A minibinder for a Lactococcus phage abortive infection protein

The starting design is a 72-residue helical minibinder that lays its first two helices and their flanking loops across a mostly helical face of its target, a phage abortive infection protein from Lactococcus. All structures and binding effects here are computed, not observed.

Target sequence: MDILFLEKALDNSDWLGFGGNVASGIIGAILGVYGAYYVMQKQLKAENEQYRKDRIDNTFFNLLGLFQNIREELDSSEIISDIKKLRGLKIGKDPYSIFKSIDVNNMINKQDDIVEIINEVFKSSTGYSGNYFRALYRCLKYIMDSDLKMEDKKFYSGVLRGVLSSKEMLLVFYNCMYFEKGEKFKELLEREENGKRIDFFGDEEDLKNLDKGYDLPFFSKEDLLFSETDMQKLEELIKGN

Starting binder: PAFAFRRYNLRGMTYAEILEIYLDEADELAATPEGREDGRQLREAALVLDEDNPYASDDPEDRERIRELLAR

The two are predicted to dock like this:
């Protein structure tokens, strides 16, 4: 019996007419037993929730520690340089490239071309980038598969994001958006609970700030190697379109 | 949670080799009374890094070794 319902019943009825002193004593004992049971169940639920949250906290930070060791072997600057090199080769094969005003970050804007570049880079680096993304994926999946509230999922995913450099965040973005093995990672980012997603790559307020010329907390707009296409993908991820 | 893990040069290692290092460290910690709980927690974390992963290696020997390590 819900204690709120019991309180409403007591408030809205005249129990004094229920049948005298013996009936009142019996009802009082019943209400006392239910009251004690309710308090005990609420305390047990609170203790179980705190215990479960403490275990998730401990396991997550153990996972993060293991990931940090693997993370330190990633040469993010080298991978970004390789993306830029392949981008330059693709620009050089366009016979009209010498006639255009050169904004190198906007010259490759077809998704199939970007996918080709990104897949080649991550396949070529799989000897160490594979371990990186394998461990990173499990850290995020552990949190996203938990029964934590979305607010708590945002907290732990924010801690995970916070240990990554801006260059690493950029590589995670490209891996999620374009790499063949990154689809499951992207699906974690797209999960909704009550219409809300985690904000691993920011939220709508971050998009507004970016439009005003402010950087995102995790990488700058100038770091985007496929500028307008990357901005479109980021908007789609955040807004859910 | 205290992550006083020994630093390792992991460059060039397969994921199975990395997982084995973590499981061996957990066993080393668990071999002492003062490290028993830390060893159990490290092993639990290492086992969460399982082989059912979209980034898994295509090398069948690496995949089989990971499977063996998860069964330890």
């Amino acid at each position: 019996m819900d204690i709120l319902f019991l309180e409403k019943a007591l408030d809205n009825s005249d129990w004094l007419g229920f049948g005298g002193n013996v009936a009142s004593g019996i009802i009082g004992a019943i209400l006392g037993v239910y009251g004690a049971y309710y308090v005990m169940q609420k305390q047990l639920k609170a203790e179980n929730e705190q215990y479960r949250k403490d275990r998730i906290d401990n396991t997550f930070f153990n996972l993060l520690g293991l990931f940090q060791n693997i993370r330190e072997e990633l040469d993010s600057s080298e991978i970004i340089s390789d993306i830029k090199k392949l981008r330059g080769l693709k620009i050089g094969k366009d016979p009209y490239s010498i006639f255009k005003s050169i904004d190198v970050n906007n010259m490759i804007n077809k998704q199939d071309d970007i996918v080709e570049i990104i897949n080649e880079v991550f396949k070529s680096s799989t000897g160490y980038s594979g371990n990186y993304f394998r461990a990173l994926y499990r850290c995020l999946k552990y949190i996203m598969d938990s029964d934590l509230k979305m607010e708590d999922k945002k907290f732990y995913s924010g801690v995970l994001r916070g240990v990554l450099s801006s260059k690493e965040m950029l590589l995670v973005f490209y891996n999620c958006m374009y790499f063949e093995k990154g689809e499951k990672f992207k699906e974690l980012l797209e999960r909704e609970e009550n219409g809300k997603r985690i904000d691993f790559f920011g939220d709508e307020e971050d998009l507004k700030n970016l439009d005003k010329g402010y950087d995102l907390p995790f990488f700058s707009k100038e770091d985007l190697l496929f500028s307008e296409t990357d901005m479109q993908k980021l908007e789609e991820l955040i807004k859910g379109n | 949670p205290a992550f006083a893990f020994r630093r390792y040069n992991l460059r060039g290692m397969t994921y199975a080799e990395i997982l084995e290092i973590y499981l061996d460290e957990a066993d080393e910690l668990a071999a002492t009374p003062e490290g028993r709980e830390d060893g159990r927690q490290l092993r639990e974390a290492a086992l969460v890094l399982d082989e059912d992963n979209p980034y898994a290696s295509d090398d069948p020997e690496d995949r089989e070794r990971i499977r063996e390590l998860l069964a330890r």

In the middle, binder Y22, L42, A45, V48 and L49 gather around target L63 and L66. On one side, the binder's N-terminal loop runs past target N69 and E73; on the other, the loop after helix 2 reaches target R134, Y137 and K181.

The first design makes the swap N53→V in that latter loop, where the asparagine rests on target R134 and hydrogen-bonds to its backbone. Versus the start, the variant is predicted to be a far weaker binder, and it is dropped. No reliable pose emerges, perhaps because valine cannot make the hydrogen bond that positions the loop.

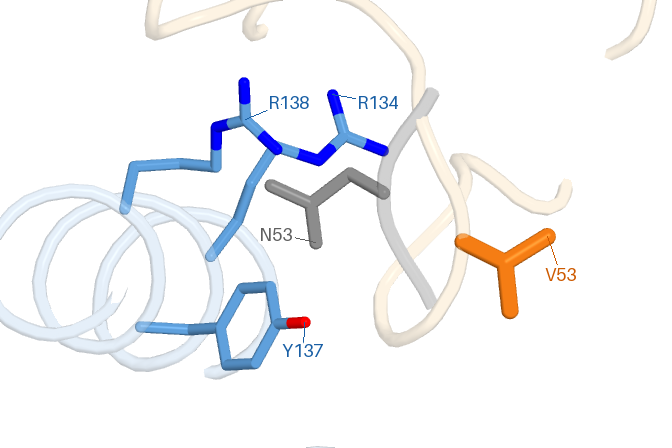
Binder N53→V by target R134, Y137 and R138, with the old side chain gray, the new orange and target residues blue. In every panel, a dashed line is a polar contact in that particular model; the discussion ignores those that don't recur across predictions.

Next come P1→L and F3→Y. Binder P1 grazes target N62, and F3 lies against N62 and G65. The modelled complex appears about as stable as before, so the start stays. Neither new residue holds a contact, suggesting that this tip contributes little.

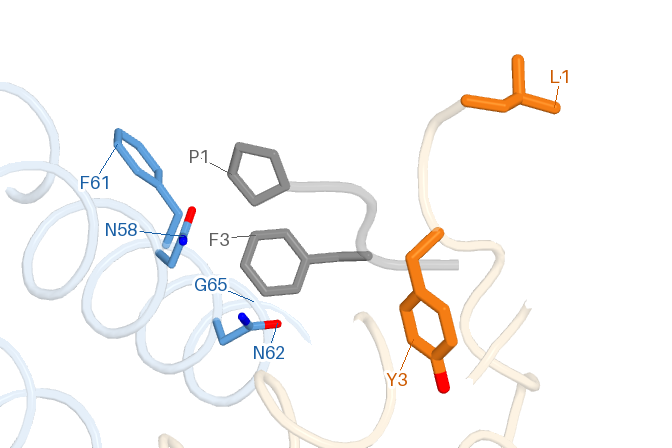
Binder P1→L and F3→Y near target N58, F61, N62 and G65.

Y55→G removes a loop tyrosine that sits among target F133, R134, Y137, K181 and G182 and hydrogen-bonds to N175. Following this swap, the binder is expected to bind far more weakly, and Y55 stays. The variant cannot be placed with confidence; glycine presumably empties the pocket and loosens the loop.

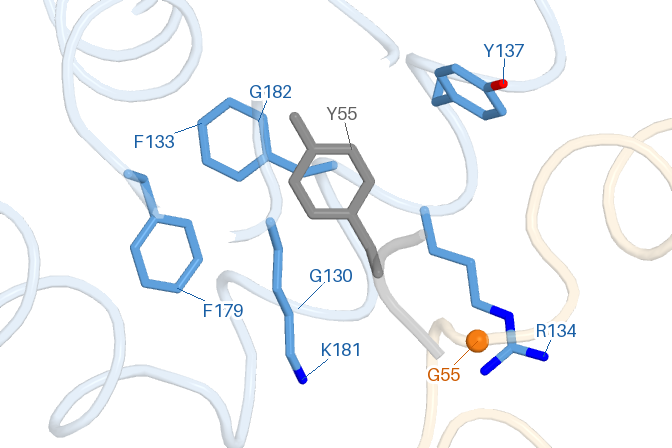
Binder Y55→G, laid onto the earlier pose, among target F133, R134, Y137 and K181.

F5→R and D58→E change two binder loop residues, the first lying on target G65 and L66, the second just reaching target K181. The variant is computed to engage about as strongly as the start and is not kept. E58 forms a salt bridge with target K181 while R5 only brushes target N62, so a gain may offset a loss.

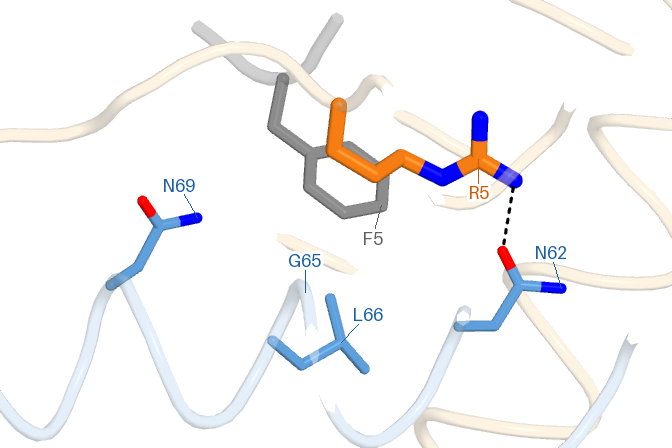
Binder F5→R beside target N62, G65, L66 and N69.

A45→R comes with E51→R. On helix 2, A45 faces target N62 and L63, while E51 has no steady partner. The pair greatly weakens predicted binding and is discarded. R45 lies against target T59, N62 and L63, hydrogen-bonding to T59, and R51 makes a backbone hydrogen bond with target R138. Crowding at binder position 45 or added positive charge near the target's arginines could be responsible.

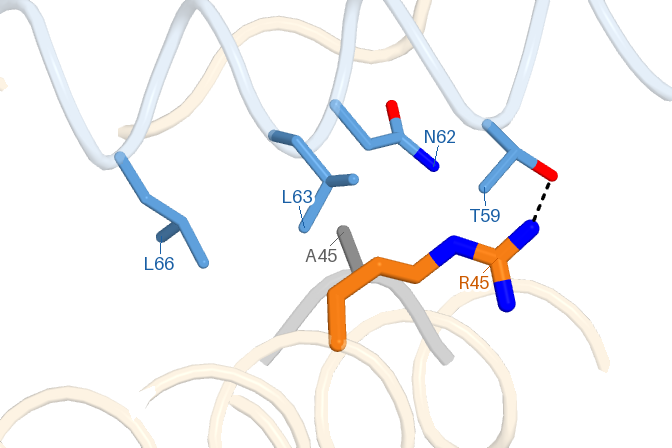
Binder A45→R against target T59, N62, L63 and L66.

The next design combines N9→D, at a loop position without steady contact, and Y22→W on helix 1, where the tyrosine touches target L66 and hydrogen-bonds to its backbone. It is predicted to bind more tightly and becomes the best design so far. D9 stays free, while W22 gives up the hydrogen bond and spans target L66 and I70. A broader ring plausibly suits this hydrophobic patch, though neither swap is tested alone.

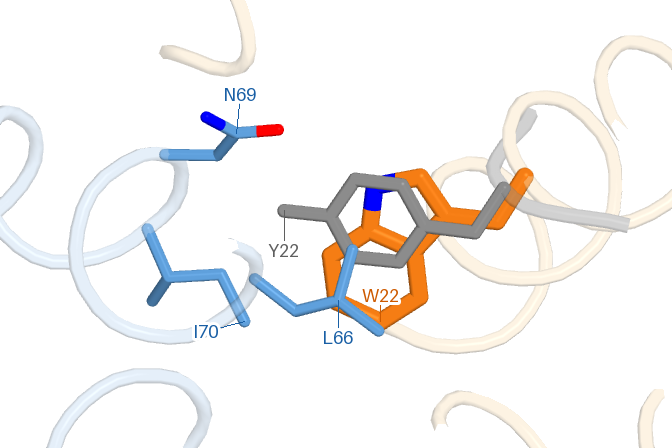
Binder Y22→W beside target L66, N69 and I70.

On that background, V48→Q and L49→Y alter helix 2. Both old residues touch target L63; V48 also has a backbone hydrogen bond with target R138, and L49 reaches target L66 and A135. This variant is predicted to be much the weaker binder and is dropped. Q48 now engages target R138 and Y49 leans on target R134, so the likely cost is lost packing on the target's leucines.

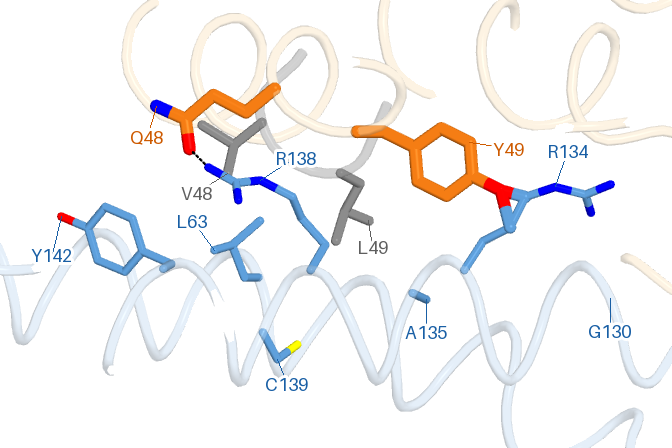
Binder V48→Q and L49→Y near target L63, R134, A135 and R138.

P1→Q and P54→D replace two prolines, the first free, the second resting on target Y137 and K184. The modelled complex appears far less stable, and both prolines stay. Q1 finds no partner, while D54 forms a salt bridge with target K184 but leaves Y137. A charge pair may be poor compensation for proline's packing and rigidity.

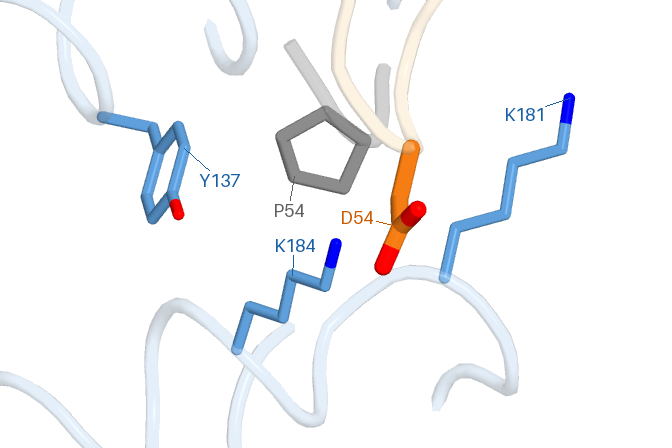
Binder P54→D by target Y137, K181 and K184.

I18→N changes a helix 1 residue that touches target N131. With it, the binder is expected to bind much more weakly, so I18 remains. N18 makes no steady contact and the binder adopts a different pose, suggesting that the hydrophobic isoleucine helps seat this helix.

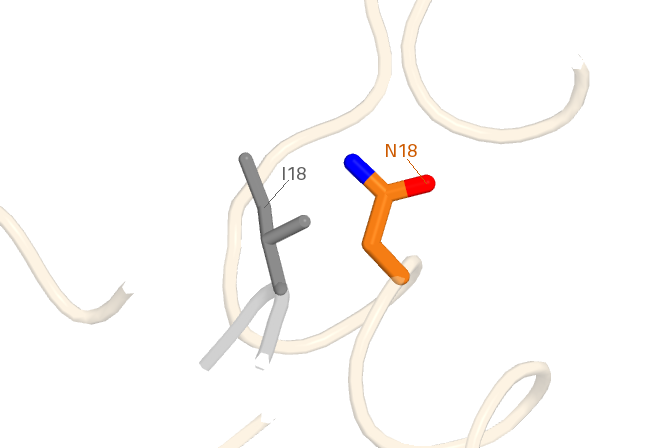
Binder I18→N, with the old binder laid onto the new pose.

One turn away, Y15→W replaces a ring lying on target N131 and R134. The variant is computed to engage more strongly than the best design so far and takes its place. W15 keeps both contacts and adds target I70 and A135, probably because the larger indole can bridge the two target helices.

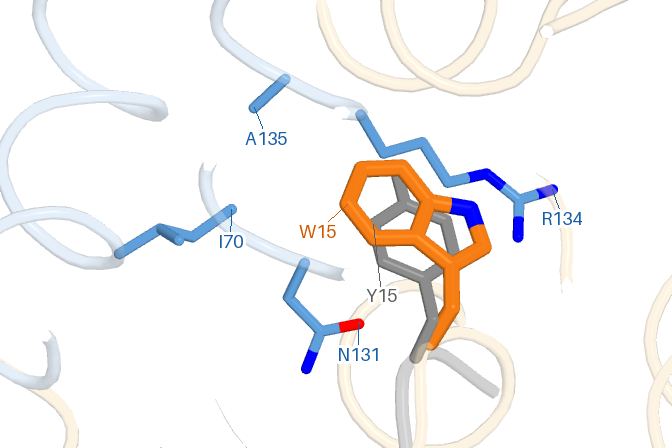
Binder Y15→W among target I70, N131, R134 and A135.

L10→F and D58→A follow. Binder L10 lies on target N69, I70 and E73, and D58 skims target K181. Together the swaps weaken predicted binding and are not kept. F10 touches the same residues and A58 none, but backbone hydrogen bonds with target N69, E73 and K181 disappear, hinting that both loops sit less well.

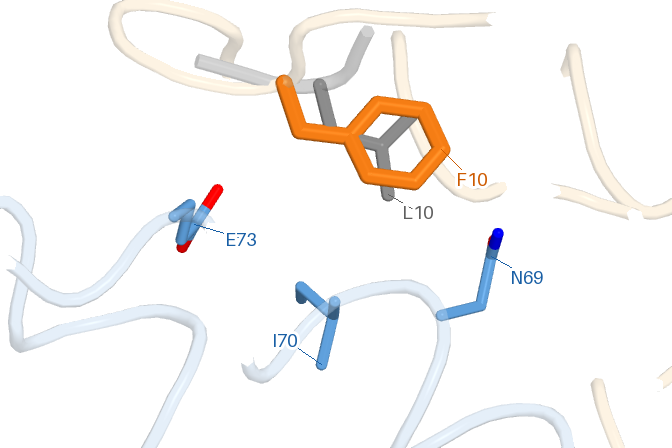
Binder L10→F against target N69, I70 and E73.

D9→Y changes a residue with no steady partner, and the accompanying P54→V replaces the proline on target Y137 and K184. The variant is predicted to bind less tightly and is set aside. Y9 stays free and V54 keeps both neighbours, so these contacts do not explain the loss; proline's backbone constraint may matter.

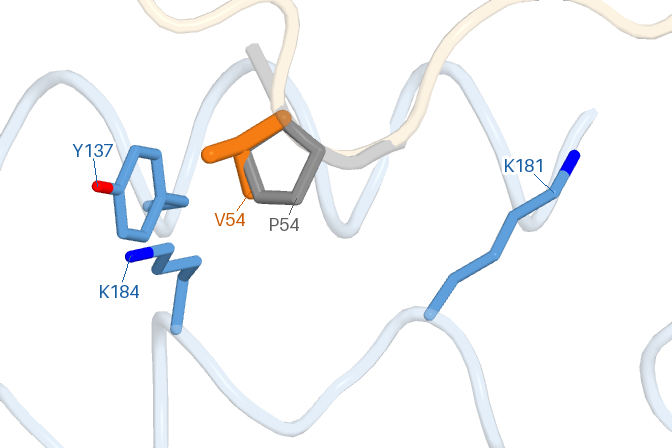
Binder P54→V by target Y137, K181 and K184.

P1→R is paired with Y55→M. Binder P1 grazes target N62, while Y55 fills its pocket and hydrogen-bonds to target N175. Versus the best design so far, this is predicted to be a far weaker binder, and it is dropped. The pose shifts and R1 holds no contact. M55 still touches target F133, Y137, K181 and F185 but loses N175. Taken with the glycine result, this suggests the pocket wants tyrosine's ring and hydroxyl.

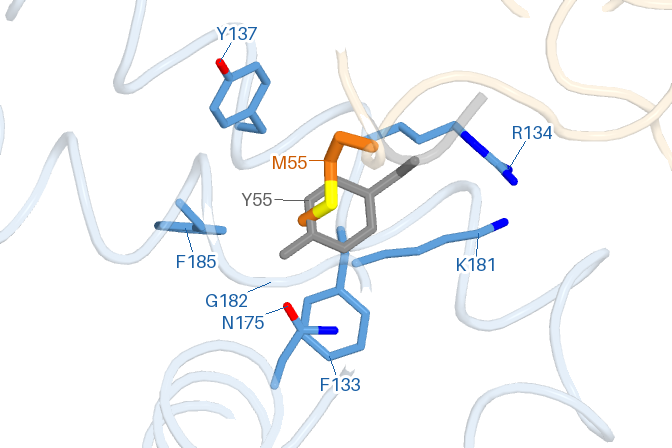
Binder Y55→M among target F133, Y137, N175, K181 and F185.

E51→L replaces a loop glutamate that by now lies against target R138 and forms a salt bridge with it. The modelled complex appears much less stable, so E51 stays. Leucine still touches the arginine but cannot pair with its charge, which is the likely cost.

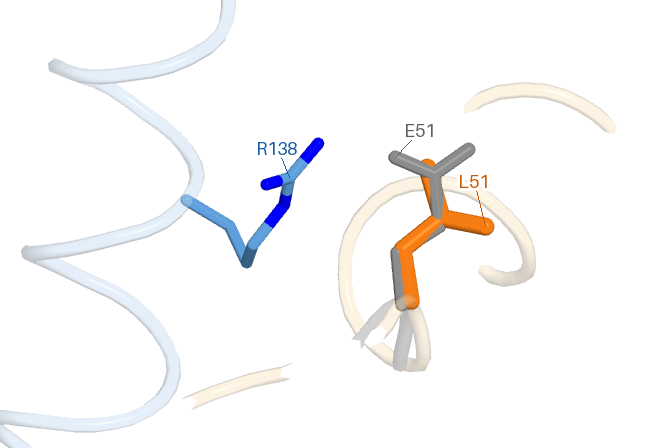
Binder E51→L beside target R138.

N53→D puts a carboxylate in place of the amide that hydrogen-bonds to the backbone of target R134. After this swap, binding is expected to be weaker, and N53 is retained. D53 pairs with target R138 instead, and the pose shifts. Like valine, aspartate lacks a side-chain hydrogen-bond donor, which this position seems to need.

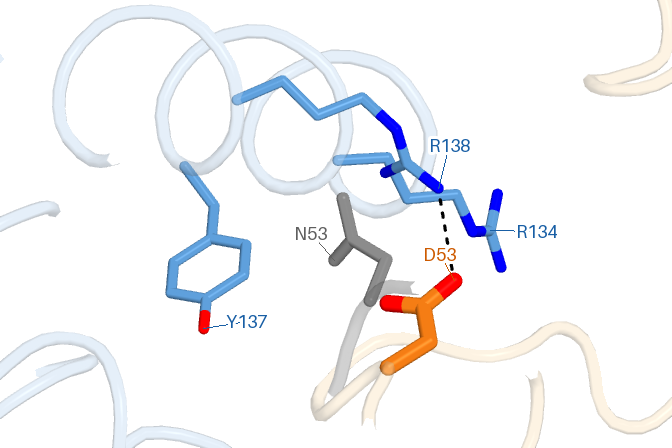
Binder N53→D near target R134, Y137 and R138.

W15→Y comes with D62→E on helix 3. Binder W15 covers target I70, N131, R134 and A135, while D62 hardly reaches target R134. The variant is computed to engage less strongly and is discarded. E62 has no steady contact, and Y15 loses target I70 and A135, mirroring the earlier single swap.

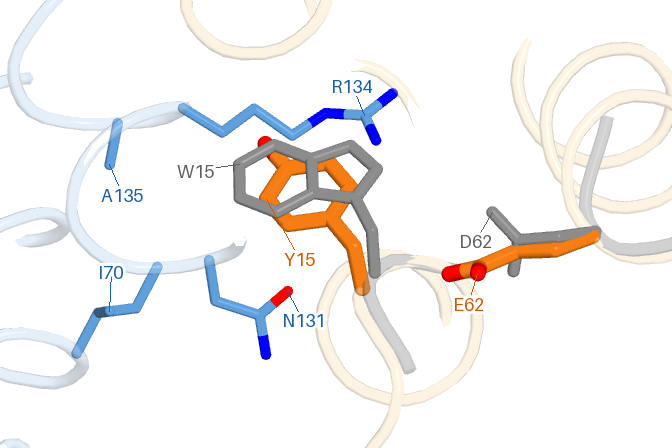
Binder W15→Y and D62→E, with target I70, N131, R134 and A135.

Y8→H is combined with I21→V. Binder Y8 rests on target N69 and makes a backbone hydrogen bond with it; I21, on helix 1, has no steady target contact. The pair strengthens predicted binding and is carried forward. H8 keeps only the hydrogen bond and V21 stays off the target, while binder F5 and A45 both gain contact with target L66. The binder may settle more snugly, but the swapped residues' own contacts do not explain the gain.

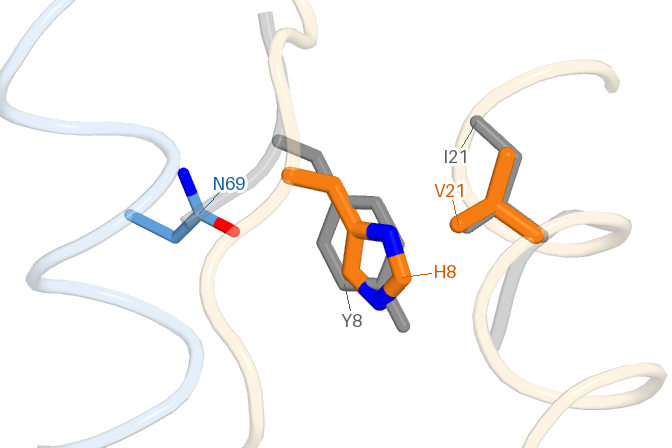
Binder Y8→H and I21→V, with target N69.

That design is the best overall. It carries Y8→H, N9→D, Y15→W, I21→V and Y22→W, and is predicted to bind far better than the start, with a confidently modelled interface.

Final binder: PAFAFRRHDLRGMTWAEILEVWLDEADELAATPEGREDGRQLREAALVLDEDNPYASDDPEDRERIRELLAR

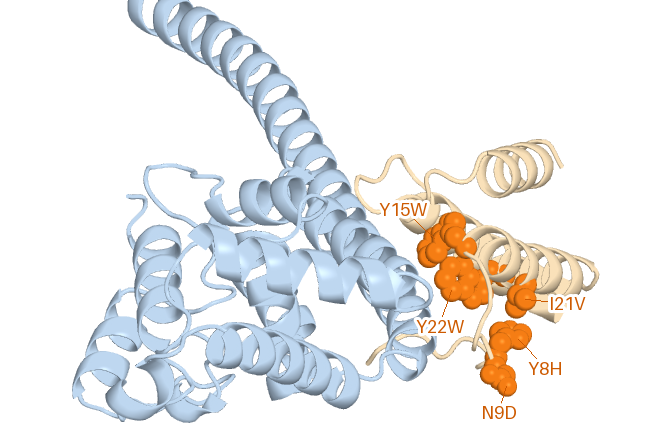
The final complex, target pale blue and binder pale orange, with side chains that differ from the start as orange spheres.

The predictions favor a binder that covers target L63, L66, I70 and A135 with hydrophobic side chains. Tryptophan at binder position 15 is the clearest gain, with I18 beside it. W22, a small A45 and aliphatic V48 and L49 are also favored, though only on the evidence of paired swaps. After helix 2, the binder does best with an acidic E51 facing target R138, N53 donating a hydrogen bond to the backbone of target R134, probably proline at 54, and Y55 filling the pocket by target F133, Y137 and N175. The binder's N-terminal tip appears more tolerant. The changes to avoid are polar or oversized residues on the hydrophobic face of helix 2, a polar replacement for I18, and trading the fitted contacts of binder N53 or P54 for a new salt bridge.